Target, a bacterial HPr domain-containing protein: MIRQQIIIQNKLGLHTRAAAKLVDVAKRYESNIELIYRDRIVNAKSIMGVITLGAQKDSVVDVAIDGSDENVAFEALQKLVNEKFGED

Starting binder, a nanobody: ELQLVESGGGLVQAGGSLTVSCAASGFTVSTSVMGWSRQAPGKERELVAAINPDGIIFYADTVKGRFTISRDNAKNTLYLQMNSLKPEDTAMYYCAKDNDSPRSDSDYWGQGTQVTVSG

The two are predicted to dock like this:
């Protein structure tokens, strides 16, 4: 099990395109992936939960990953965040 | 035994308005992430609108300013008010509940209600 933080770095935050990219990456892995922000826990594989999370630039979002591929899943999510979801 | 039952679809002329409803049972709408998706024949399903328990709302760019998602907590019902309808809005409209289990990647869906915009 992994529990780590990511910091949203793109200007628009987890808006439509960024949320869709995060969900697409998350769905590639067998691990359970949760995003925790404020008092909400959402399934990272669910576009409705992710897109309504309200995370903006500089938001600190916890990521909880549990599964056989949890390490590569986290690496993929961290890379996507570091690349600012291909924006900016 | 979650159930989502959509209703209110029909035939409407371009420029018209229509409201579709989703009666939910087996869970509470106001404490769930809820949404509407649509699927036209031969097209992929598209998320149209979503609302979370805190009242944060998403709309697809294709419907912003024309569609309004809302809920009635006393009736445990989700709504989509559609104004200024275009032929491109023709689709089967599905109510959806987010699957909040981290061990499942499937959302819950109703059977849908058909909206047809002519003109």

The site spans helical target residues, including Lys27, Ile47, Met48, Ile51 and Thr52, strand residues Asn32, Arg40 and Asn43, and loop residues such as Lys45 and Ser46. At the start, binder Val33, Leu47, Ala50 and Ala96 surround target Met48, CDR2 lies near target Thr52, and CDR3 runs past target Asn43, Lys45 and Ser46. Numbering is sequential along each chain. All structures and changes in binding here come from computation, not measurement.

Step 1. The predicted effect of p.Asp98Ser + p.Ser104Arg on binding is positive. In CDR3, Ser98 keeps the hydrogen bond that aspartate makes to target Ser46, with a smaller, uncharged side chain. Position 104 gives up its backbone hydrogen bond to target Asn43 and only grazes target Lys45, while binder Ser101 picks up such a bond. Neither edit can be credited alone, and both enter the running best.

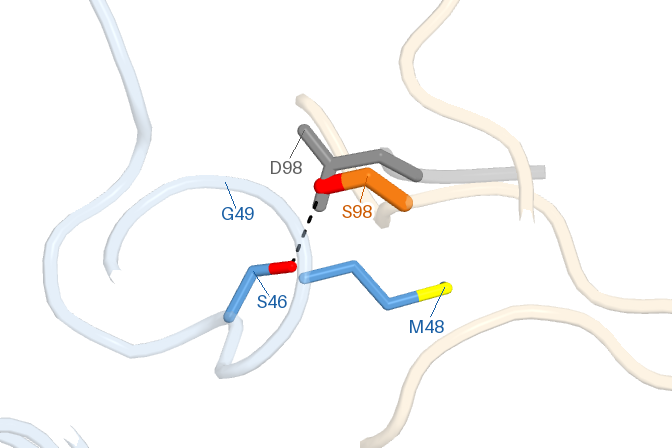
Close-up of p.Asp98Ser, with the old side chain gray, the new one orange, and target Ser46, Met48 and Gly49 blue. These views use one predicted model apiece and draw its polar contacts as dashes; the text counts only contacts that most of the models share.

Step 2. Carrying p.Pro53Gly + p.Asn99Thr + p.Ser106Gly, the binder is predicted to bind better than the running best. CDR2 position 53 stops packing against target Arg40, which binder Ile56 now meets. In CDR3, position 99 keeps its backbone hydrogen bond to target Asn43, and Gly106 brushes target Asn43, Lys45 and Ser46, where serine has no lasting contact. Binder Asp105 gains a salt bridge to target Lys27, and binder Asp107 rests against target Ser46, suggesting a more closely seated loop. All three edits carry forward.

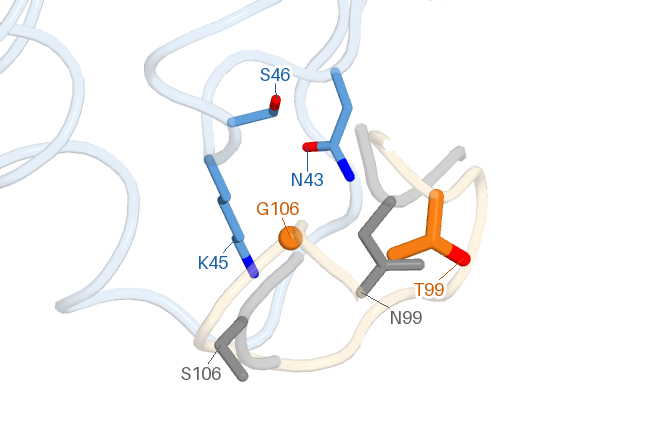
The edits p.Asn99Thr + p.Ser106Gly beside target Asn43, Lys45 and Ser46.

Step 3. Modelled outcome of p.Phe58Met: the stability of the complex is about unchanged. Either side chain at this CDR2 position lies against target Ile51, so a flexible hydrophobic group can apparently stand in for the ring. Elsewhere, contacts are both gained and lost. Phe58 stays.

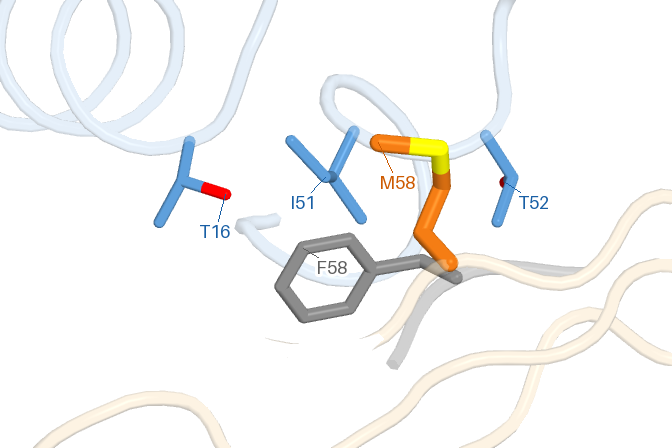
The edit p.Phe58Met with target Thr16, Ile51 and Thr52.

Step 4. With the running best as the baseline, p.Ile51Asn + p.Ser98Tyr sharply lowers predicted affinity. Beforehand, binder Ile51 in CDR2 just reaches target Thr52, and Ser98 hydrogen-bonds to target Ser46; afterwards, the binder cannot be placed reliably. Tyrosine may be too bulky, or asparagine may disturb the nanobody's own hydrophobic packing. The pair is dropped.

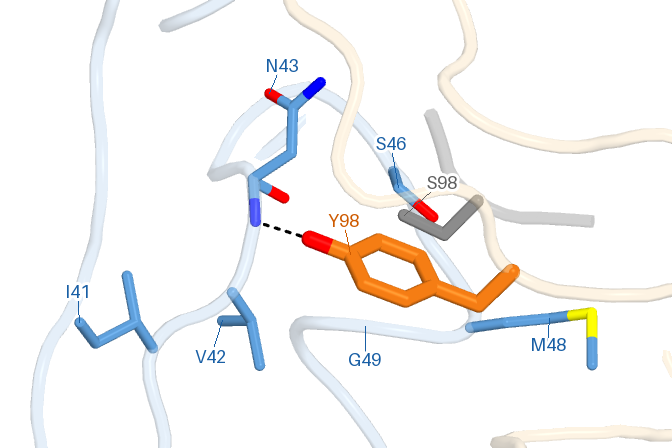
The edit p.Ser98Tyr with target Ile41, Val42, Asn43, Ser46, Met48 and Gly49.

Step 5. Introducing p.Arg104Gly into the binder raises its computed affinity. Arginine's hydrogen bond to the backbone of target Lys27 goes, leaving only light contact with target Lys27 and Lys45. In exchange, the backbone of binder Pro102 bonds to target Lys45, Asp105 packs against target Lys27, and Phe58 meets target Thr16. Removing a positive charge near two lysines may help, as may glycine's backbone freedom. The edit is kept.

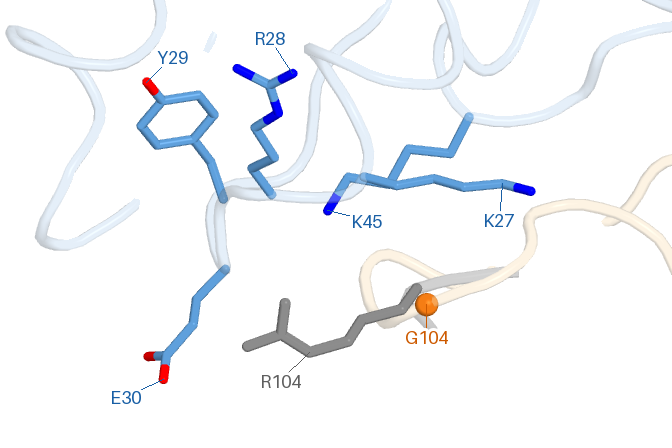
The edit p.Arg104Gly with target Lys27, Arg28, Tyr29, Glu30 and Lys45.

Step 6. The effect of p.Gly106Ser on predicted binding is strongly negative. In the running best, Gly106 shares a backbone-to-backbone hydrogen bond with target Lys45. The restored serine holds no stable contact, and binder Thr99 loses its bond to target Asn43. Such a close approach of two backbones probably leaves little room for a side chain. Gly106 stays.

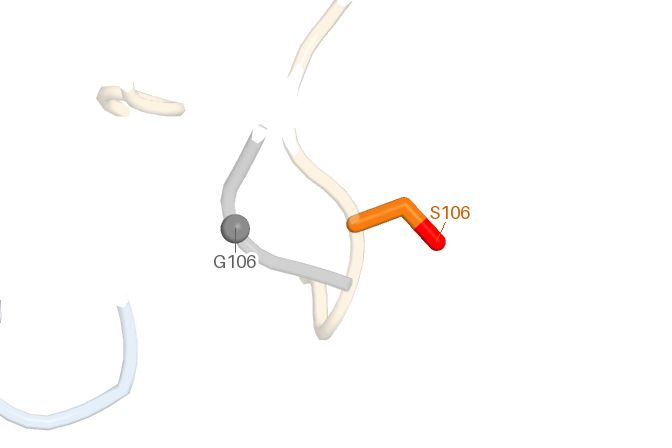
The edit p.Gly106Ser, with the old binder laid onto the new pose and no target residue near enough to draw.

Step 7. Carrying p.Ser101Thr + p.Asp107Trp, the binder is expected to bind far worse than the running best. Within CDR3, the Ser101 backbone bonds to target Asn43, while Asp107 hydrogen-bonds to target Ser46 and the backbone of target Ile47. The variant yields no dependable bound structure. An indole cannot accept hydrogen bonds as a carboxylate does, making tryptophan the likelier cause, though it is not tested alone. Neither edit is kept.

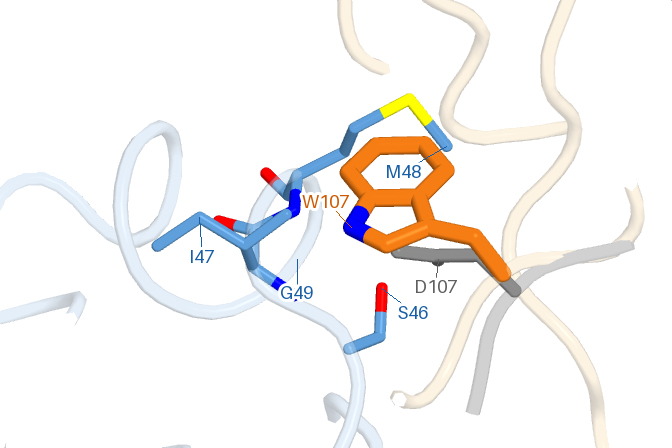
The edit p.Asp107Trp, laid onto the earlier design's pose, with target Ser46, Ile47, Met48 and Gly49.

Step 8. Predicted outcome of p.Ile51Ala + p.Asp105Ile: the complex is greatly destabilized. Binder position 51 skims target Thr52 either way. Ile105 cannot form aspartate's salt bridge to target Lys27, and the backbone bonds from binder Thr99, Pro102 and Gly106 also vanish. The charge pair plausibly steadies the whole loop, although alanine could also weaken the binder's core. Both edits are discarded.

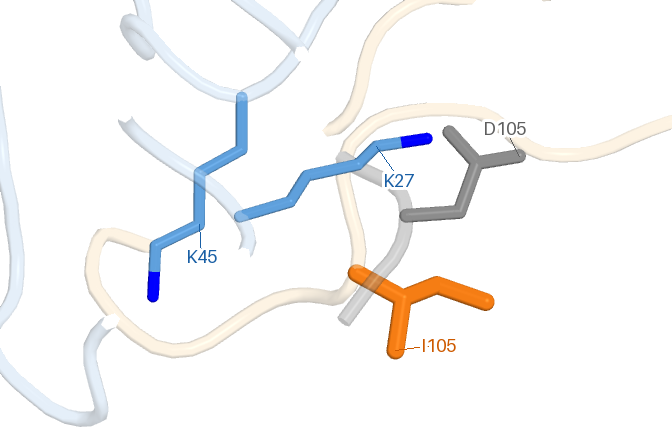
The edit p.Asp105Ile with target Lys27 and Lys45.

Step 9. Against the running best, p.Val33Ile + p.Ser101Asn + p.Gly104Asp lowers modelled affinity by a wide margin. Ile33 in CDR1 keeps target Met48 and adds target Gly49. Asn101 retains the backbone bond to target Asn43, and Asp104 gains one. However, binder Thr99 and Pro102 lose their backbone bonds, and Asp105 stops packing against target Lys27. CDR3 seems to shift unfavorably, but no single edit can be blamed, and none is kept.

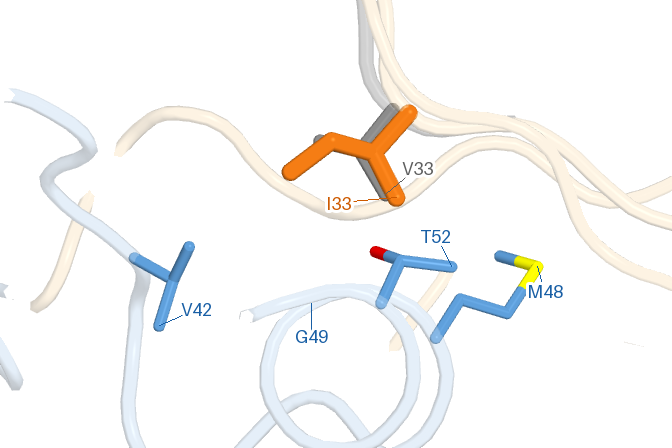
The edit p.Val33Ile with target Val42, Met48, Gly49 and Thr52.

Step 10. Introducing p.Gly35Asn greatly lowers the binder's predicted affinity. Gly35 in CDR1 is just within reach of target Met48, and with asparagine no trustworthy binding arrangement emerges. Glycine probably leaves space that the methionine needs, and it stays.

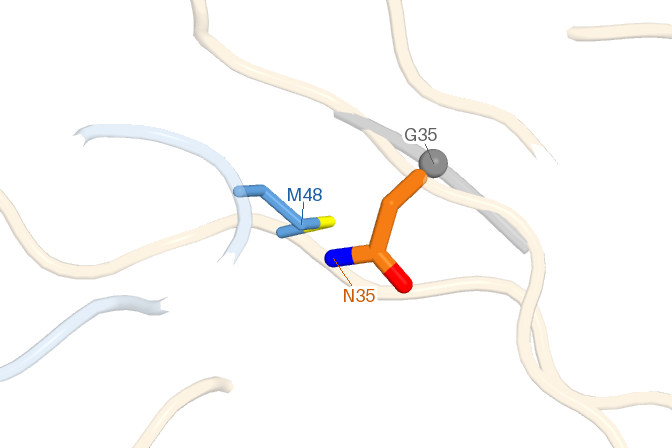
The edit p.Gly35Asn, laid onto the earlier design's pose, with target Met48.

Step 11. The computed effect of p.Gly106Ala on binding is strongly negative. Alanine packs against target Lys45 and Ser46 in place of glycine's backbone hydrogen bond. Binder Asp105 loses its salt bridge, and Asp107 its bond to the target Ile47 backbone. Even a methyl group appears to push the loop out of position, so the edit is dropped.

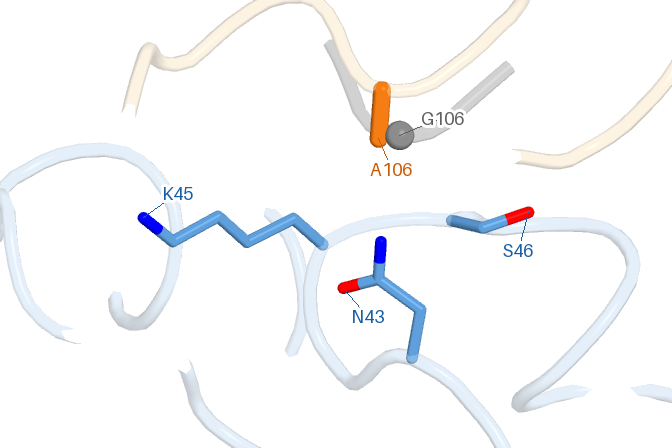
The edit p.Gly106Ala with target Asn43, Lys45 and Ser46.

Step 12. Carrying p.Thr99Asn, the binder is predicted to bind much worse than the running best. This reversion preserves the backbone bond to target Asn43, yet Asp105 lets go of target Lys27, and Gly106 loses its bond to target Lys45. Beta-branched threonine may therefore matter by shaping CDR3. Thr99 stays.

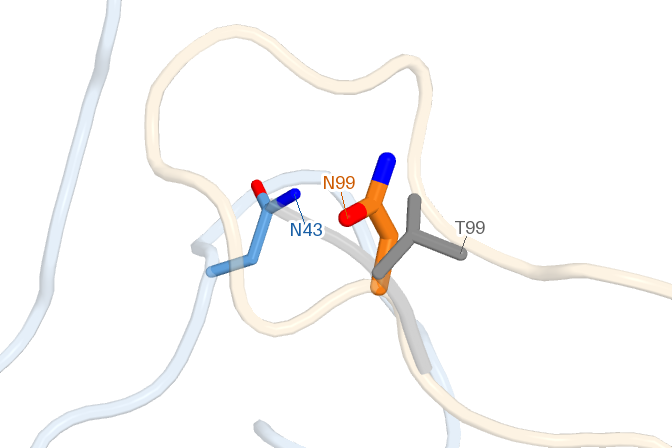
The edit p.Thr99Asn with target Asn43.

Step 13. Modelled outcome of p.Ala96Ile: the complex is much less stable. At the base of CDR3, both residues contact target Met48. With isoleucine, binder Leu47 loses target Ile47 and Ile51, and Thr99 loses its bond to target Asn43. The extra bulk likely props the surfaces apart. Ala96 stays.

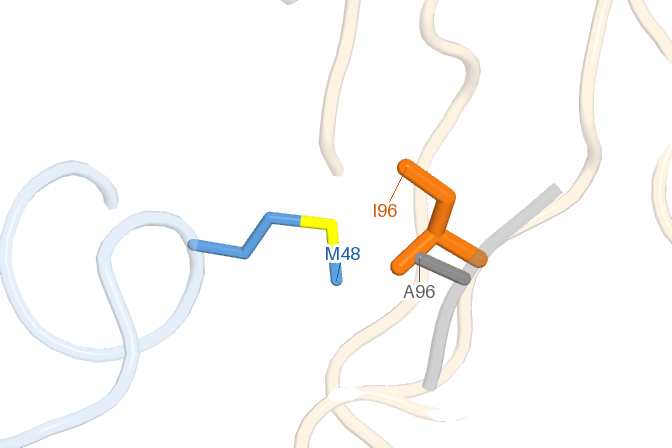
The edit p.Ala96Ile with target Met48.

Step 14. With the running best as the baseline, p.Gly35Ile steeply lowers expected affinity. Glycine's light touch on target Met48 gives way to a complex that cannot be modelled with confidence. A hydrophobic replacement fares like the polar one, which points to size as the problem. The edit is discarded.

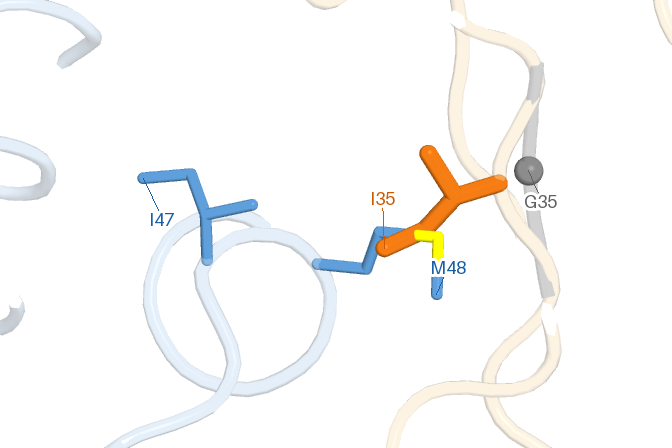
The edit p.Gly35Ile, laid onto the earlier design's pose, with target Ile47 and Met48.

Step 15. Introducing p.Gly106His into the binder greatly lowers its computed affinity. The backbone pairing with target Lys45 disappears, histidine finds no steady partner, and binder Thr99 and Pro102 lose their backbone bonds. As with serine and alanine, the loop seems unable to accommodate a side chain here. Gly106 stays.

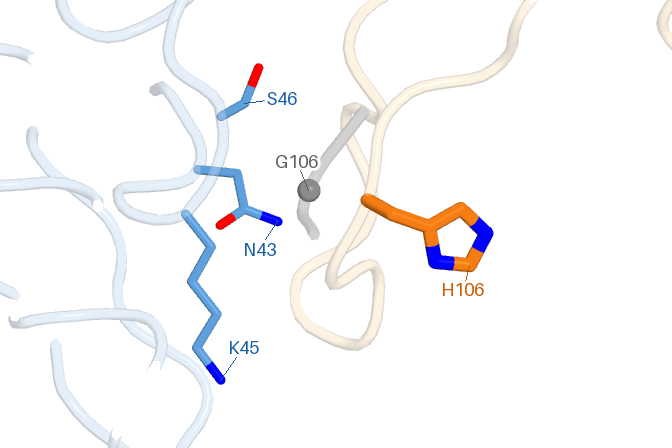
The edit p.Gly106His with target Asn43, Lys45 and Ser46.

Step 16. The predicted effect of p.Ser98Asn on binding is strongly negative. Serine's hydrogen bond to target Ser46 is replaced by glancing contact with target Ser46 and Met48. The longer amide is polar too, but presumably lacks the geometry for this bond. Ser98 stays.

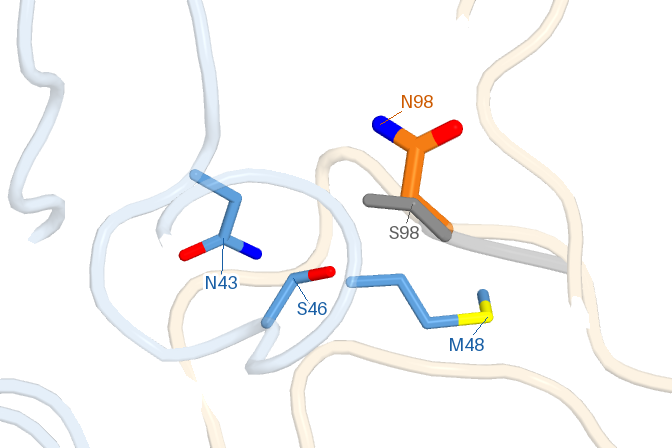
The edit p.Ser98Asn with target Asn43, Ser46 and Met48.

Step 17. Carrying p.Val33Ser, the binder is predicted to bind better than the running best. Valine presses against target Met48, whereas serine only skims target Met48, Gly49 and Thr52. Binder Ala50 also leaves the methionine, but framework Trp109 now meets it, and Phe58 reaches target His15. The smaller residue may let the methionine settle differently, though the contacts do not fully explain the gain. The edit is kept.

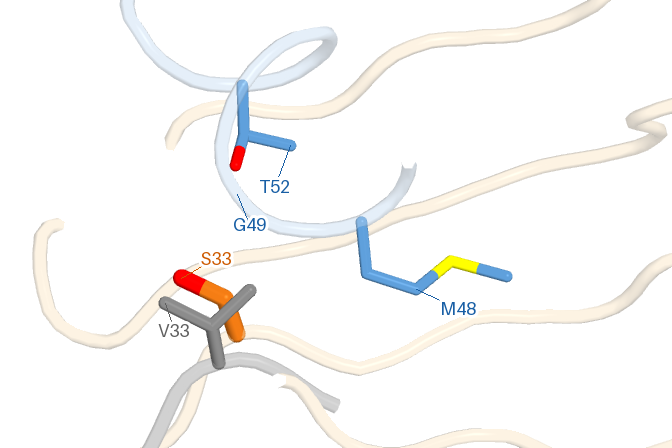
The edit p.Val33Ser with target Met48, Gly49 and Thr52.

The overall best design carries p.Val33Ser + p.Pro53Gly + p.Asp98Ser + p.Asn99Thr + p.Ser104Gly + p.Ser106Gly. It is predicted to bind far better than the start, with a confidently modelled interface.

Its sequence: ELQLVESGGGLVQAGGSLTVSCAASGFTVSTSSMGWSRQAPGKERELVAAINGDGIIFYADTVKGRFTISRDNAKNTLYLQMNSLKPEDTAMYYCAKSTDSPRGDGDYWGQGTQVTVSG

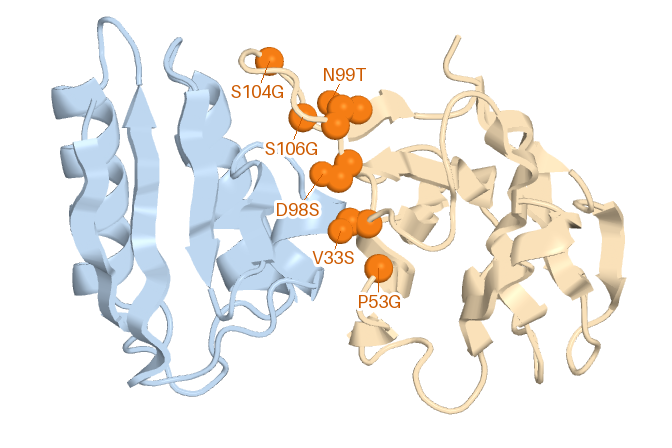
The whole final complex, with the target pale blue, the binder pale orange, and side chains that differ from the start as orange spheres.

The predictions favor a binder that offers hydrophobic surface to target Ile47, Met48 and Ile51 without crowding the methionine. Binder Leu47, Ala96 and Trp109 supply it, along with phenylalanine or methionine at 58. Nearby, small residues are preferred: serine at 33, glycine at 35 and alanine at 96. In CDR2, Asn52 bonds to the target Thr52 backbone, Asp54 forms a salt bridge with target Arg40, and Ile56 packs against both of those target residues, though these binder positions are untested.

The predictions also favor a CDR3 whose backbone bonds to target Asn43 and Lys45 through binder positions 99, 101, 102 and 106. That fit goes with threonine at 99 and glycine at 104 and 106. Short polar side chains secure it, with Ser98 and Asp107 on target Ser46 and Asp105 on target Lys27, while binder Arg103 pairs with target Glu30. The changes to avoid are a side chain at binder 35 or 106, more bulk at 96 or 98, asparagine at 99 and, on the weaker evidence of paired edits, loss of the aspartates at 105 and 107.